Side-chain replacements in an antibody Fv directed at an Asp23/Gls24 family protein

The site on this Asp23/Gls24 family envelope stress response protein from Rubrobacteraceae posed a problem of mixed chemistry. Its helices, strands and loops placed acidic and basic side chains among small nonpolar residues and exposed backbone, all of which a binder had to accommodate together. All structures and outcomes were computed rather than measured, with changes in binding reflecting how a structure prediction model rated each variant's interface.

Target sequence: MAGELLQLARAASRAALAVEGVAALGTGRFAEAATYEGGEKVTGVVVKDGEVEVHVILSYPLPKPVPQIAGEVAERVSSDTGGRRATVVVEDLEVER

Starting Fv sequences: VH: EVQLVESGGGLVQPKGSLKLSCAASGFTFSDYIMNWVRQAPGKGLEWVARIRSKRNDYVTYYADSVKDRFTISRDDSQSMLYLQMNNLKTEDTAMYYCVRKNYDYWGQGTSVTVSS VL: DIQMTQSPASLSASVGETVTITCRASGNIYNGLAWFQQKQGKSPQLLVYNANTLADGVPSRFSGSGSGTQYSLKINSLQPEDFGSYYCQHKRNVDTTFGGGTKLEIK

Predicted complex (target, then binder):
């Protein structure tokens, strides 16, 4: 069975990608934003003591203001990770195809 | 030139299974988020499922009404979208549409009838 | 959960009239609203996206407007080909919701 850490990271990743305006998860400046467990990797999620940090790349043009997107990501991530506090890092914008 | 062509619909008994297919052409299928949307006879439109591209690990999403019974999947090498429908119920009777991410292109639909 | 209330459910009008269909969202959707036309026996077709941008090939007699929680589709000078059903859709999140639809019939 998958460990609790990997399950949380996957739940957070999926929650962030459900928000309109999120194009992808980011890797961090030095590829440090990820969760590792049992040979598995979840990009863009850092699980901390009681908290989850998610790194996002947003779509341009933005469908809604950045603070709104970030707030919705935080809300969904928190809801899907058992109520953990969620921190959202907006890394970049990229042009929507 | 964008084309989406659904197939695999038919008549099925309750608790049965059916797998729908959608053949895509005219665009780089592997780059696109894809959806299934359904419409019960004489009713409105209902979103069913979404699958993201390989870049986002093919993450999937489902409407509450179909969760744990339906599975969306894709084969990027063949430009195919799929919907596996298990434990079917009469309320799943609908026209099923394959839809591209921004809802700008819809297939013609394939009809599913679940009859006791 | 954003719920969409579309009105009216049905509408009778004559060729040449101007009609307006409305959608109300239960929360702010930041112009993430689309309008679709569905003719009998056909799949839906996108008319308007981002509240007020016409999709390619859509006649200029169609226009979308609104902001926040209230949005409208206006059809000026109705043509015979405009009769059918119309749906709004919010695209705020993956759990998108369609309005209940408006059937536009010839008077």
């Amino acid at each position: 069975m998958a460990g609790e850490l990997l399950q949380l990271a996957r739940a957070a990743s999926r929650a962030a990608l459900a928000v309109e305006g999120v194009a992808a998860l980011g890797t961090g400046r030095f590829a440090e934003a990820a969760t590792y467990e049992g040979g598995e990797k979840v990009t863009g999620v850092v699980v901390k003591d009681g908290e989850v940090e998610v790194h996002v790349i947003l779509s341009y043009p933005l469908p809604k203001p950045v603070p709104q997107i970030a707030g919705e990501v935080a809300e969904r991530v928190s809801s899907d990770t058992g109520g953990r506090r969620a921190t959202v890092v907006v890394e970049d914008l990229e042009v929507e195809r | 030139e964008v084309q989406l062509v659904e197939s695999g619909g038919g008549l099925v008994q309750p608790k049965g299974s059916l797998k729908l297919s959608c053949a895509a052409s005219g665009f780089t299928f592997s780059d696109y988020i894809m959806n299934w949307v359904r419409q019960a006879p004489g009713k409105g439109l209902e979103w069913v499922a979404r699958i993201r591209s390989k870049r986002n690990d093919y993450v999937t999403y489902y409407a509450d009404s179909v969760k744990d019974r339906f599975t969306i999947s894709r084969d990027d090498s063949q430009s195919m979208l799929y919907l596996q429908m298990n434990n079917l119920k009469t309320e799943d009777t609908a026209m099923y549409y394959c839809v591209r991410k921004n809802y700008d292109y819809w297939g013609q639909g394939t009809s599913v009838t679940v009859s006791s | 959960d954003i719920q969409m209330t579309q009105s009216p459910a049905s509408l009778s009008a004559s060729v040449g009239e101007t009609v307006t269909i409305t959608c109300r969202a239960s929360g702010n959707i930041y112009n993430g609203l689309a309008w679709f036309q569905q003719k009998q026996g056909k799949s839906p077709q996108l008319l308007v996206y981002n509240a007020n941008t016409l999709a390619d090939g859509v006649p200029s007699r169609f226009s979308g407007s609104g902001s926040g929680t209230q949005y409208s589709l206006k059809i000026n000078s109705l043509q015979p080909e405009d009769f059918g059903s119309y749906y709004c859709q919010h695209k705020r999140n993956v759990d998108t919701t369609f309005g209940g639809g408006t059937k536009l019939e010839i008077k």

Numbering ran sequentially along each chain rather than following an antibody scheme. In the starting model, the heavy-chain CDR-H2 loop lay against target Leu17, Val22, Ala23 and Ala24 and reached Glu94, while CDR-H3 met Glu96. The light chain contacted target Ala18, Glu20 and the stretch from Lys64 to Arg76. Each variant was built on and compared with the current lead, initially this design.

Heavy-chain p.Ile33Leu came out ahead in the prediction and became the current lead. Neither isomer made steady contact with the target from this CDR-H1 position, so the contacts did not explain the gain.

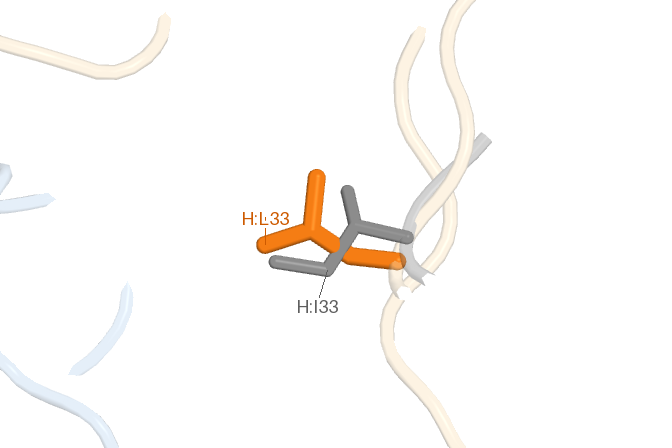
Heavy-chain p.Ile33Leu, with no target residue near enough to draw; in close-ups the old side chain is gray, the new one orange and target residues blue. Throughout, dashed lines are the polar contacts of just the one model drawn; a bond that most other predictions lack is treated as absent in the text.

Heavy-chain p.Lys101Arg left predicted binding essentially unchanged and was not kept. In CDR-H3, arginine preserved the lysine's salt bridge to target Glu96 and added packing against it, suggesting that either cation could serve.

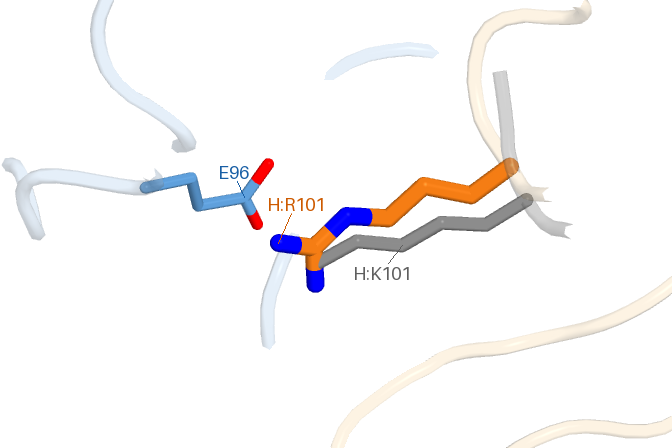
Heavy-chain p.Lys101Arg with target Glu96.

Heavy-chain p.Ser53Arg performed on a par with the current lead in silico and was not adopted. The CDR-H2 serine had made no steady contact, whereas arginine formed a salt bridge with target Glu94. Heavy-chain Arg52 and Lys101 also gained polar contacts, but packing of heavy-chain Asn56 on target Ala24 and light-chain Tyr30 on target Lys64 was lost, perhaps offsetting them.

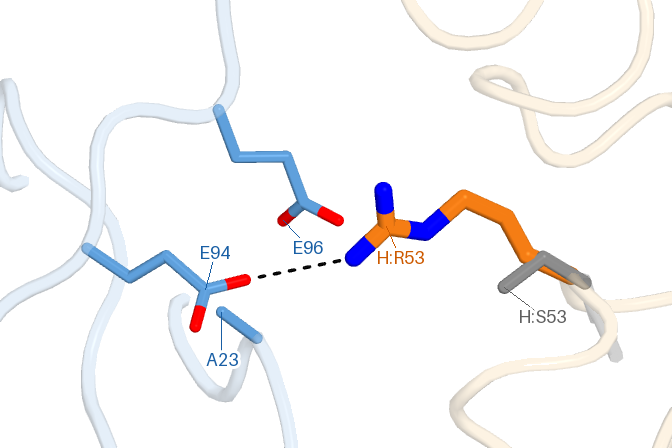
Heavy-chain p.Ser53Arg with target Ala23, Glu94 and Glu96.

Heavy-chain p.Arg52Tyr + p.Arg55Ile produced a large predicted loss. In CDR-H2, Arg52 had hydrogen-bonded to the backbone of target Leu17, Val22 and Ala23, while Arg55 had rested on Ala24 and paired with Glu94. Without them the model could not place the Fv reliably, so no new contacts could be assigned.

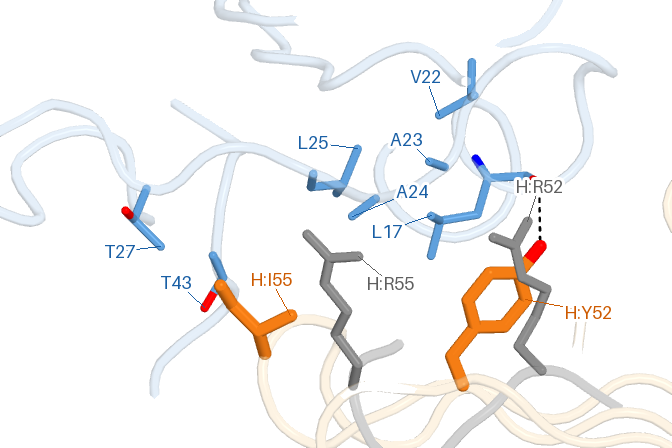
Heavy-chain p.Arg52Tyr + p.Arg55Ile with target residues including Leu17, Val22, Ala23 and Ala24.

With heavy-chain p.Tyr32Gln + p.Arg55Lys + light-chain p.Asn50Lys, predicted binding was weaker. Heavy-chain Tyr32 in CDR-H1 had packed against and hydrogen-bonded to target Arg97, which glutamine only grazed. Heavy-chain Lys55 kept the Glu94 salt bridge but not the Ala24 packing, and light-chain position 50 remained peripheral. Lost packing was a plausible cause, though no single replacement could be blamed.

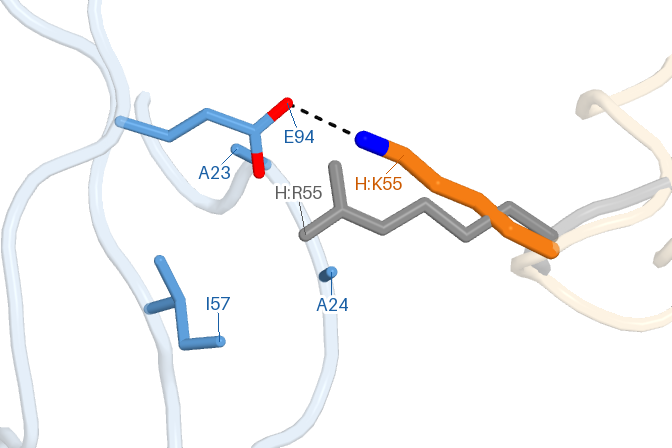
Heavy-chain p.Arg55Lys with target Ala23, Ala24, Ile57 and Glu94.

The modelled interface improved with heavy-chain p.Ser53Arg + p.Lys101Arg + light-chain p.Asp95Pro, and all three were carried forward. The arginines paired with target Glu94 and Glu96, respectively. In CDR-L3, proline gave up the aspartate's salt bridge to target Arg76, but the backbone of neighboring light-chain Val94 gained a hydrogen bond to that residue. Each arginine had been neutral alone, so the gain might have come from proline restraining the loop or from the combination.

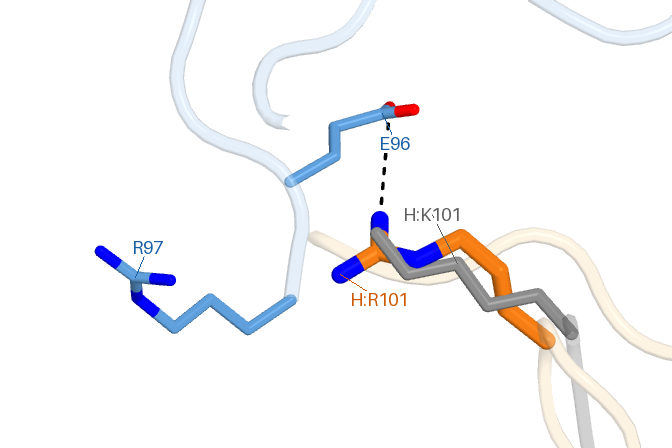
Heavy-chain p.Lys101Arg with target Glu96 and Arg97.

Heavy-chain p.Arg52Tyr + light-chain p.Tyr30Gly underperformed in silico. Heavy-chain Tyr52 still packed on target Leu17 and bonded to its backbone, but no longer reached Val22 or Ala23, consistent with a hydroxyl being unable to span several carbonyls as a guanidinium can. Glycine in CDR-L1 removed the packing on target Gln68. Either change could have contributed.

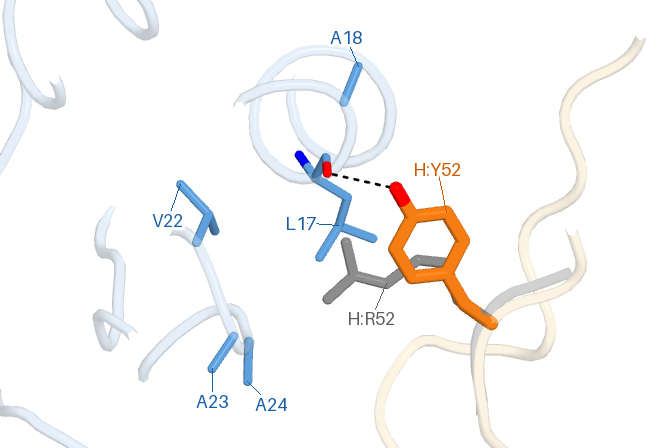
Heavy-chain p.Arg52Tyr with target Leu17, Ala18, Val22, Ala23 and Ala24.

Heavy-chain p.Arg52Ile + p.Arg53Tyr + p.Arg55Asn came out far behind in the prediction. The replacements stripped CDR-H2 of the arginines that had bonded to the target backbone and paired with Glu94. No trustworthy binding arrangement emerged, suggesting that this cluster helped to fix the Fv in place.

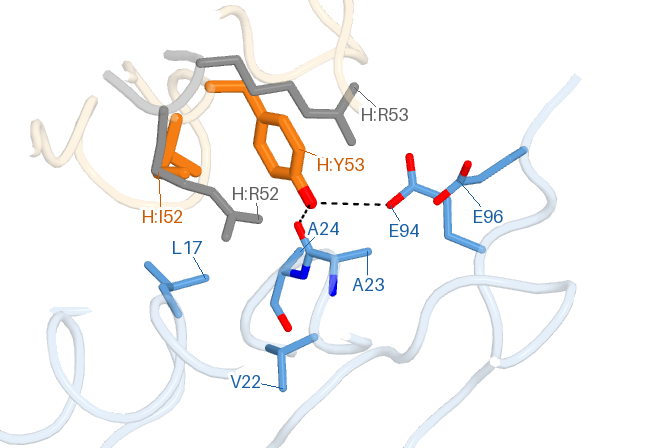
Heavy-chain p.Arg52Ile + p.Arg53Tyr with target Leu17, Val22, Ala23, Ala24, Glu94 and Glu96.

Light-chain p.Asn50Lys made no appreciable difference to predicted binding, and the current lead stood. The longer CDR-L2 side chain packed on target Pro63, which asparagine had only brushed, while heavy-chain Asn56 lost its packing on target Ala24. The added charge found no acidic partner.

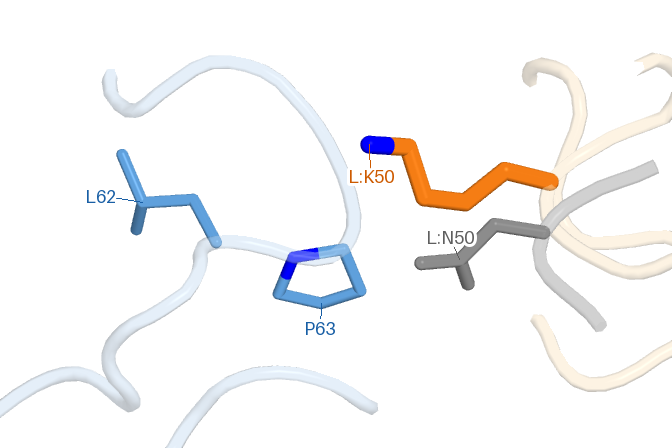
Light-chain p.Asn50Lys with target Leu62 and Pro63.

Heavy-chain p.Arg53Gly + light-chain p.Lys91Arg + p.Arg92Lys gave a predicted loss. Glycine removed a salt bridge to target Glu94, and heavy-chain Arg52 stopped packing on Leu17. In CDR-L3, position 91 stayed at the fringe of target Glu20, while Lys92 kept its backbone hydrogen bonds but lay against Glu72 without the former salt bridge. Reduced charge pairing offered a possible explanation.

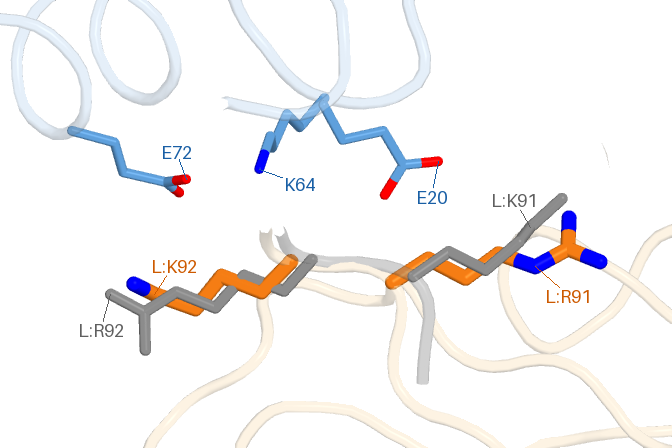
Light-chain p.Lys91Arg + p.Arg92Lys with target Glu20, Lys64 and Glu72.

The modelled interface deteriorated sharply with heavy-chain p.Tyr32Phe + p.Arg53Asn + p.Arg55Gly. Position 32 had only glancing contact with target Arg97 before and after. Asn53 and Gly55, however, made no steady contacts, leaving target Glu94 without its arginine partners and Ala24 without the packing from position 55. These losses seemed the likelier cause.

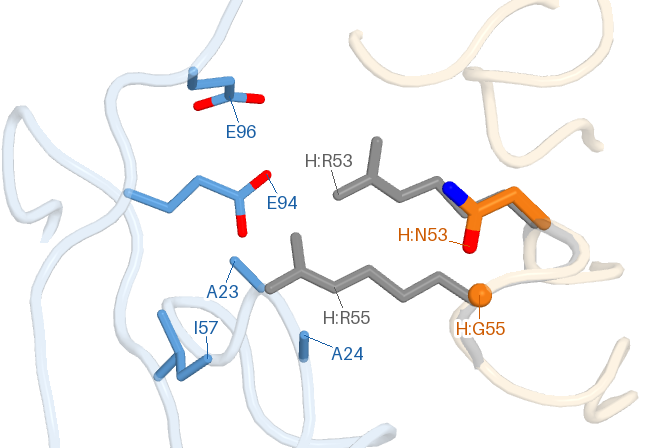
Heavy-chain p.Arg53Asn + p.Arg55Gly with target Ala23, Ala24, Ile57, Glu94 and Glu96.

Heavy-chain p.Arg55Ala weakened predicted binding. Alanine was too short to cover target Ala24 and had no charge to offer Glu94. This single replacement showed that Arg55 mattered in the model even with heavy-chain Arg53 present.

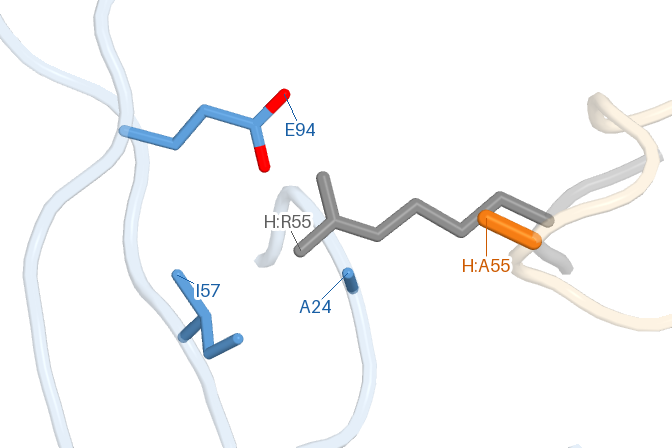
Heavy-chain p.Arg55Ala with target Ala24, Ile57 and Glu94.

Heavy-chain p.Arg55Tyr fell behind the current lead in the prediction. The ring preserved packing on target Ala24, and the residue gained a hydrogen bond to the Leu25 backbone, but the Glu94 salt bridge disappeared. Bulk and a neutral hydrogen bond apparently could not substitute for charge.

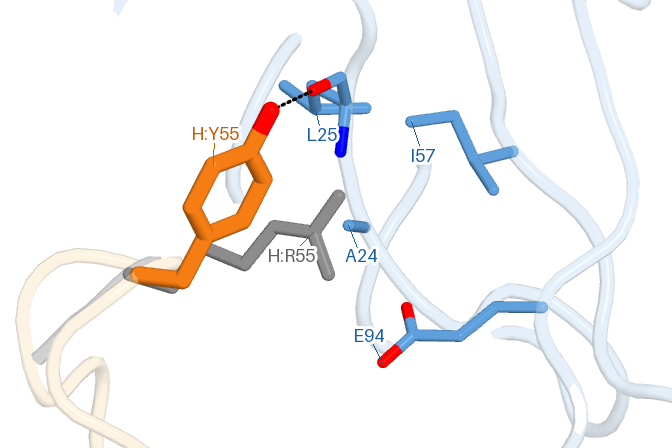
Heavy-chain p.Arg55Tyr with target Ala24, Leu25, Ile57 and Glu94.

Predicted binding was weaker for heavy-chain p.Arg53Ser + p.Arg101Lys + light-chain p.Lys91Arg. Heavy-chain Ser53 lost the salt bridge to target Glu94, whereas Lys101 maintained the contacts with Glu96, and light-chain Arg91 now packed on target Glu20. Because light-chain Pro95 remained, the result hinted that the heavy-chain arginines contributed alongside it, although the change at position 91 confounded that reading.

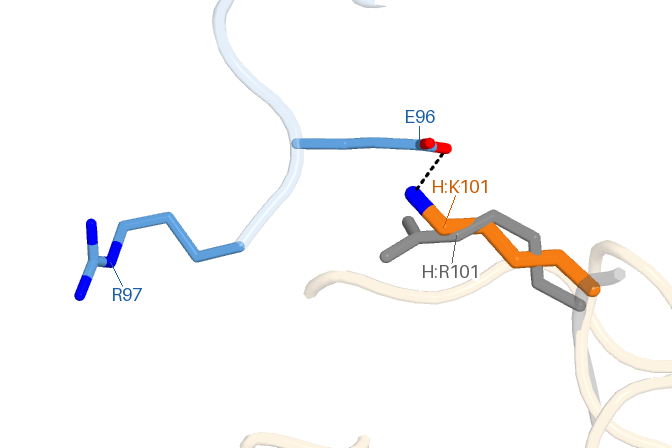
Heavy-chain p.Arg101Lys with target Glu96 and Arg97.

Heavy-chain p.Arg53Asn + p.Asn56Asp underperformed by a wide margin in silico. Position 53 lost its pairing with target Glu94. Asp56 still touched target Leu17 but gave up the asparagine's packing on Ala24 and hydrogen bond to the Ala23 backbone. A carboxylate cannot donate to a backbone carbonyl, and the shift toward negative charge probably suited the nearby glutamates poorly.

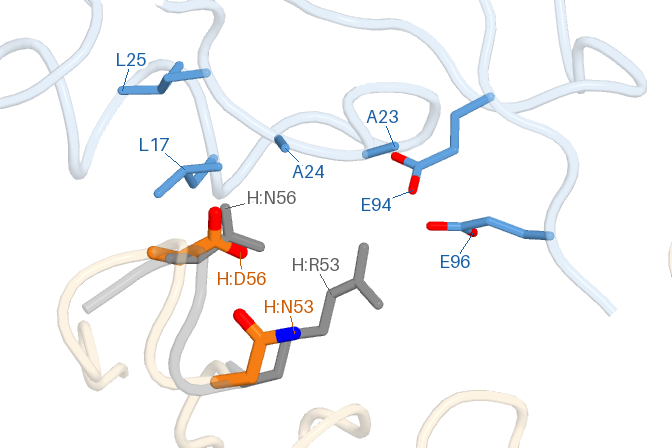
Heavy-chain p.Arg53Asn + p.Asn56Asp with target Leu17, Ala23, Ala24, Leu25, Glu94 and Glu96.

A large predicted loss followed heavy-chain p.Arg55Phe + light-chain p.Tyr30His + p.Arg92Gln. Heavy-chain Phe55 covered target Ala24 but could not pair with Glu94. Light-chain His30 kept the packing on target Gln68 and added a hydrogen bond, while Gln92 exchanged the Glu72 salt bridge for a neutral hydrogen bond. Losing charge pairs on both chains plausibly outweighed the new contacts.

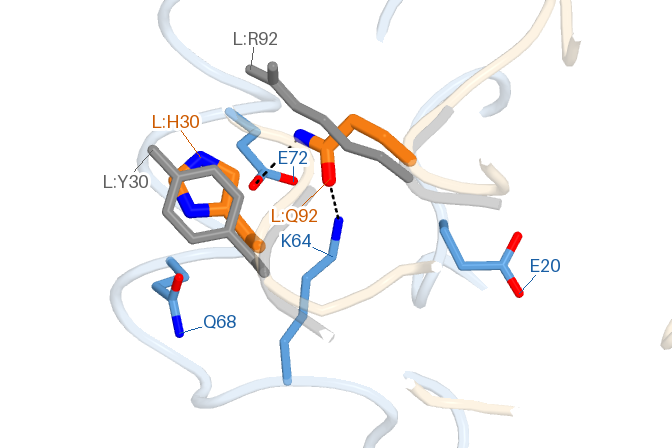
Light-chain p.Tyr30His + p.Arg92Gln with target Glu20, Lys64, Gln68 and Glu72.

Heavy-chain p.Val59Leu + light-chain p.Arg92Lys outperformed the current lead in silico, and both were retained. In CDR-H2, the longer leucine extended the valine's packing on target Arg14 to Leu17. Light-chain Lys92 lost the backbone bond to target Lys64 but packed on Glu72 and this time kept the salt bridge. Heavy-chain Arg52 and Arg101 gained salt bridges to target Glu96 and Glu20, respectively. Fuller nonpolar contact and wider charge pairing might both have helped, but neither replacement was tested alone.

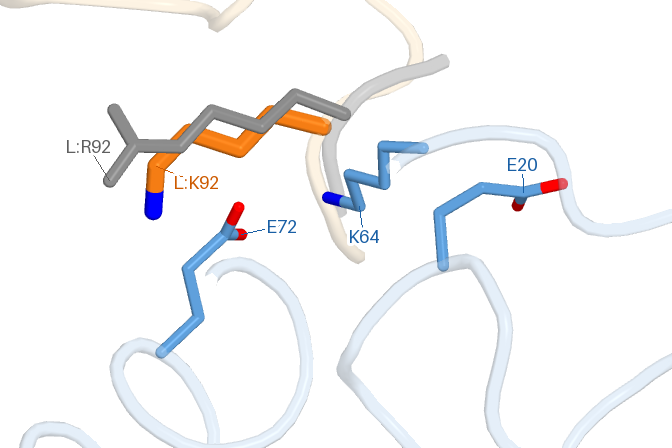
Light-chain p.Arg92Lys with target Glu20, Lys64 and Glu72.

This variant was the best overall, with a confidently modelled interface and much stronger predicted binding than the start. It carried heavy-chain p.Ile33Leu + p.Ser53Arg + p.Val59Leu + p.Lys101Arg + light-chain p.Arg92Lys + p.Asp95Pro.

Final Fv sequences: VH: EVQLVESGGGLVQPKGSLKLSCAASGFTFSDYLMNWVRQAPGKGLEWVARIRRKRNDYLTYYADSVKDRFTISRDDSQSMLYLQMNNLKTEDTAMYYCVRRNYDYWGQGTSVTVSS VL: DIQMTQSPASLSASVGETVTITCRASGNIYNGLAWFQQKQGKSPQLLVYNANTLADGVPSRFSGSGSGTQYSLKINSLQPEDFGSYYCQHKKNVPTTFGGGTKLEIK

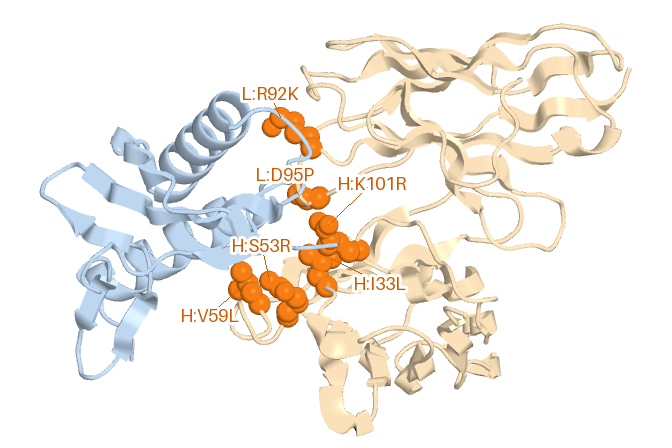
The final complex, with the target pale blue, the binder pale orange and side chains that differ from the start as orange spheres.

Overall, the predictions favored long cationic side chains facing the target's glutamates: heavy-chain Arg53 and Arg55 at Glu94, heavy-chain Arg101 at Glu96 and Glu20, and a basic residue at light-chain position 92 for Glu72. The evidence was most direct for Arg55, which combined charge with packing on Ala24. The target backbone at Leu17, Val22 and Ala23 appeared to need hydrogen-bond donors, supplied by heavy-chain Arg52 and Asn56. Heavy-chain Leu59 and Tyr61 and light-chain Val94 provided nonpolar cover for the helix bearing Arg14, Leu17 and Ala18, while heavy-chain Tyr32 and light-chain Tyr30 rested on Arg97 and Gln68. Heavy-chain Leu33 and light-chain Pro95 belonged to the favored design without steadily touching the target. The predictions argued against neutral replacements of the CDR-H2 arginines, especially several at once, and, less directly, against an acid at heavy-chain position 56 or loss of the charge at light-chain position 92.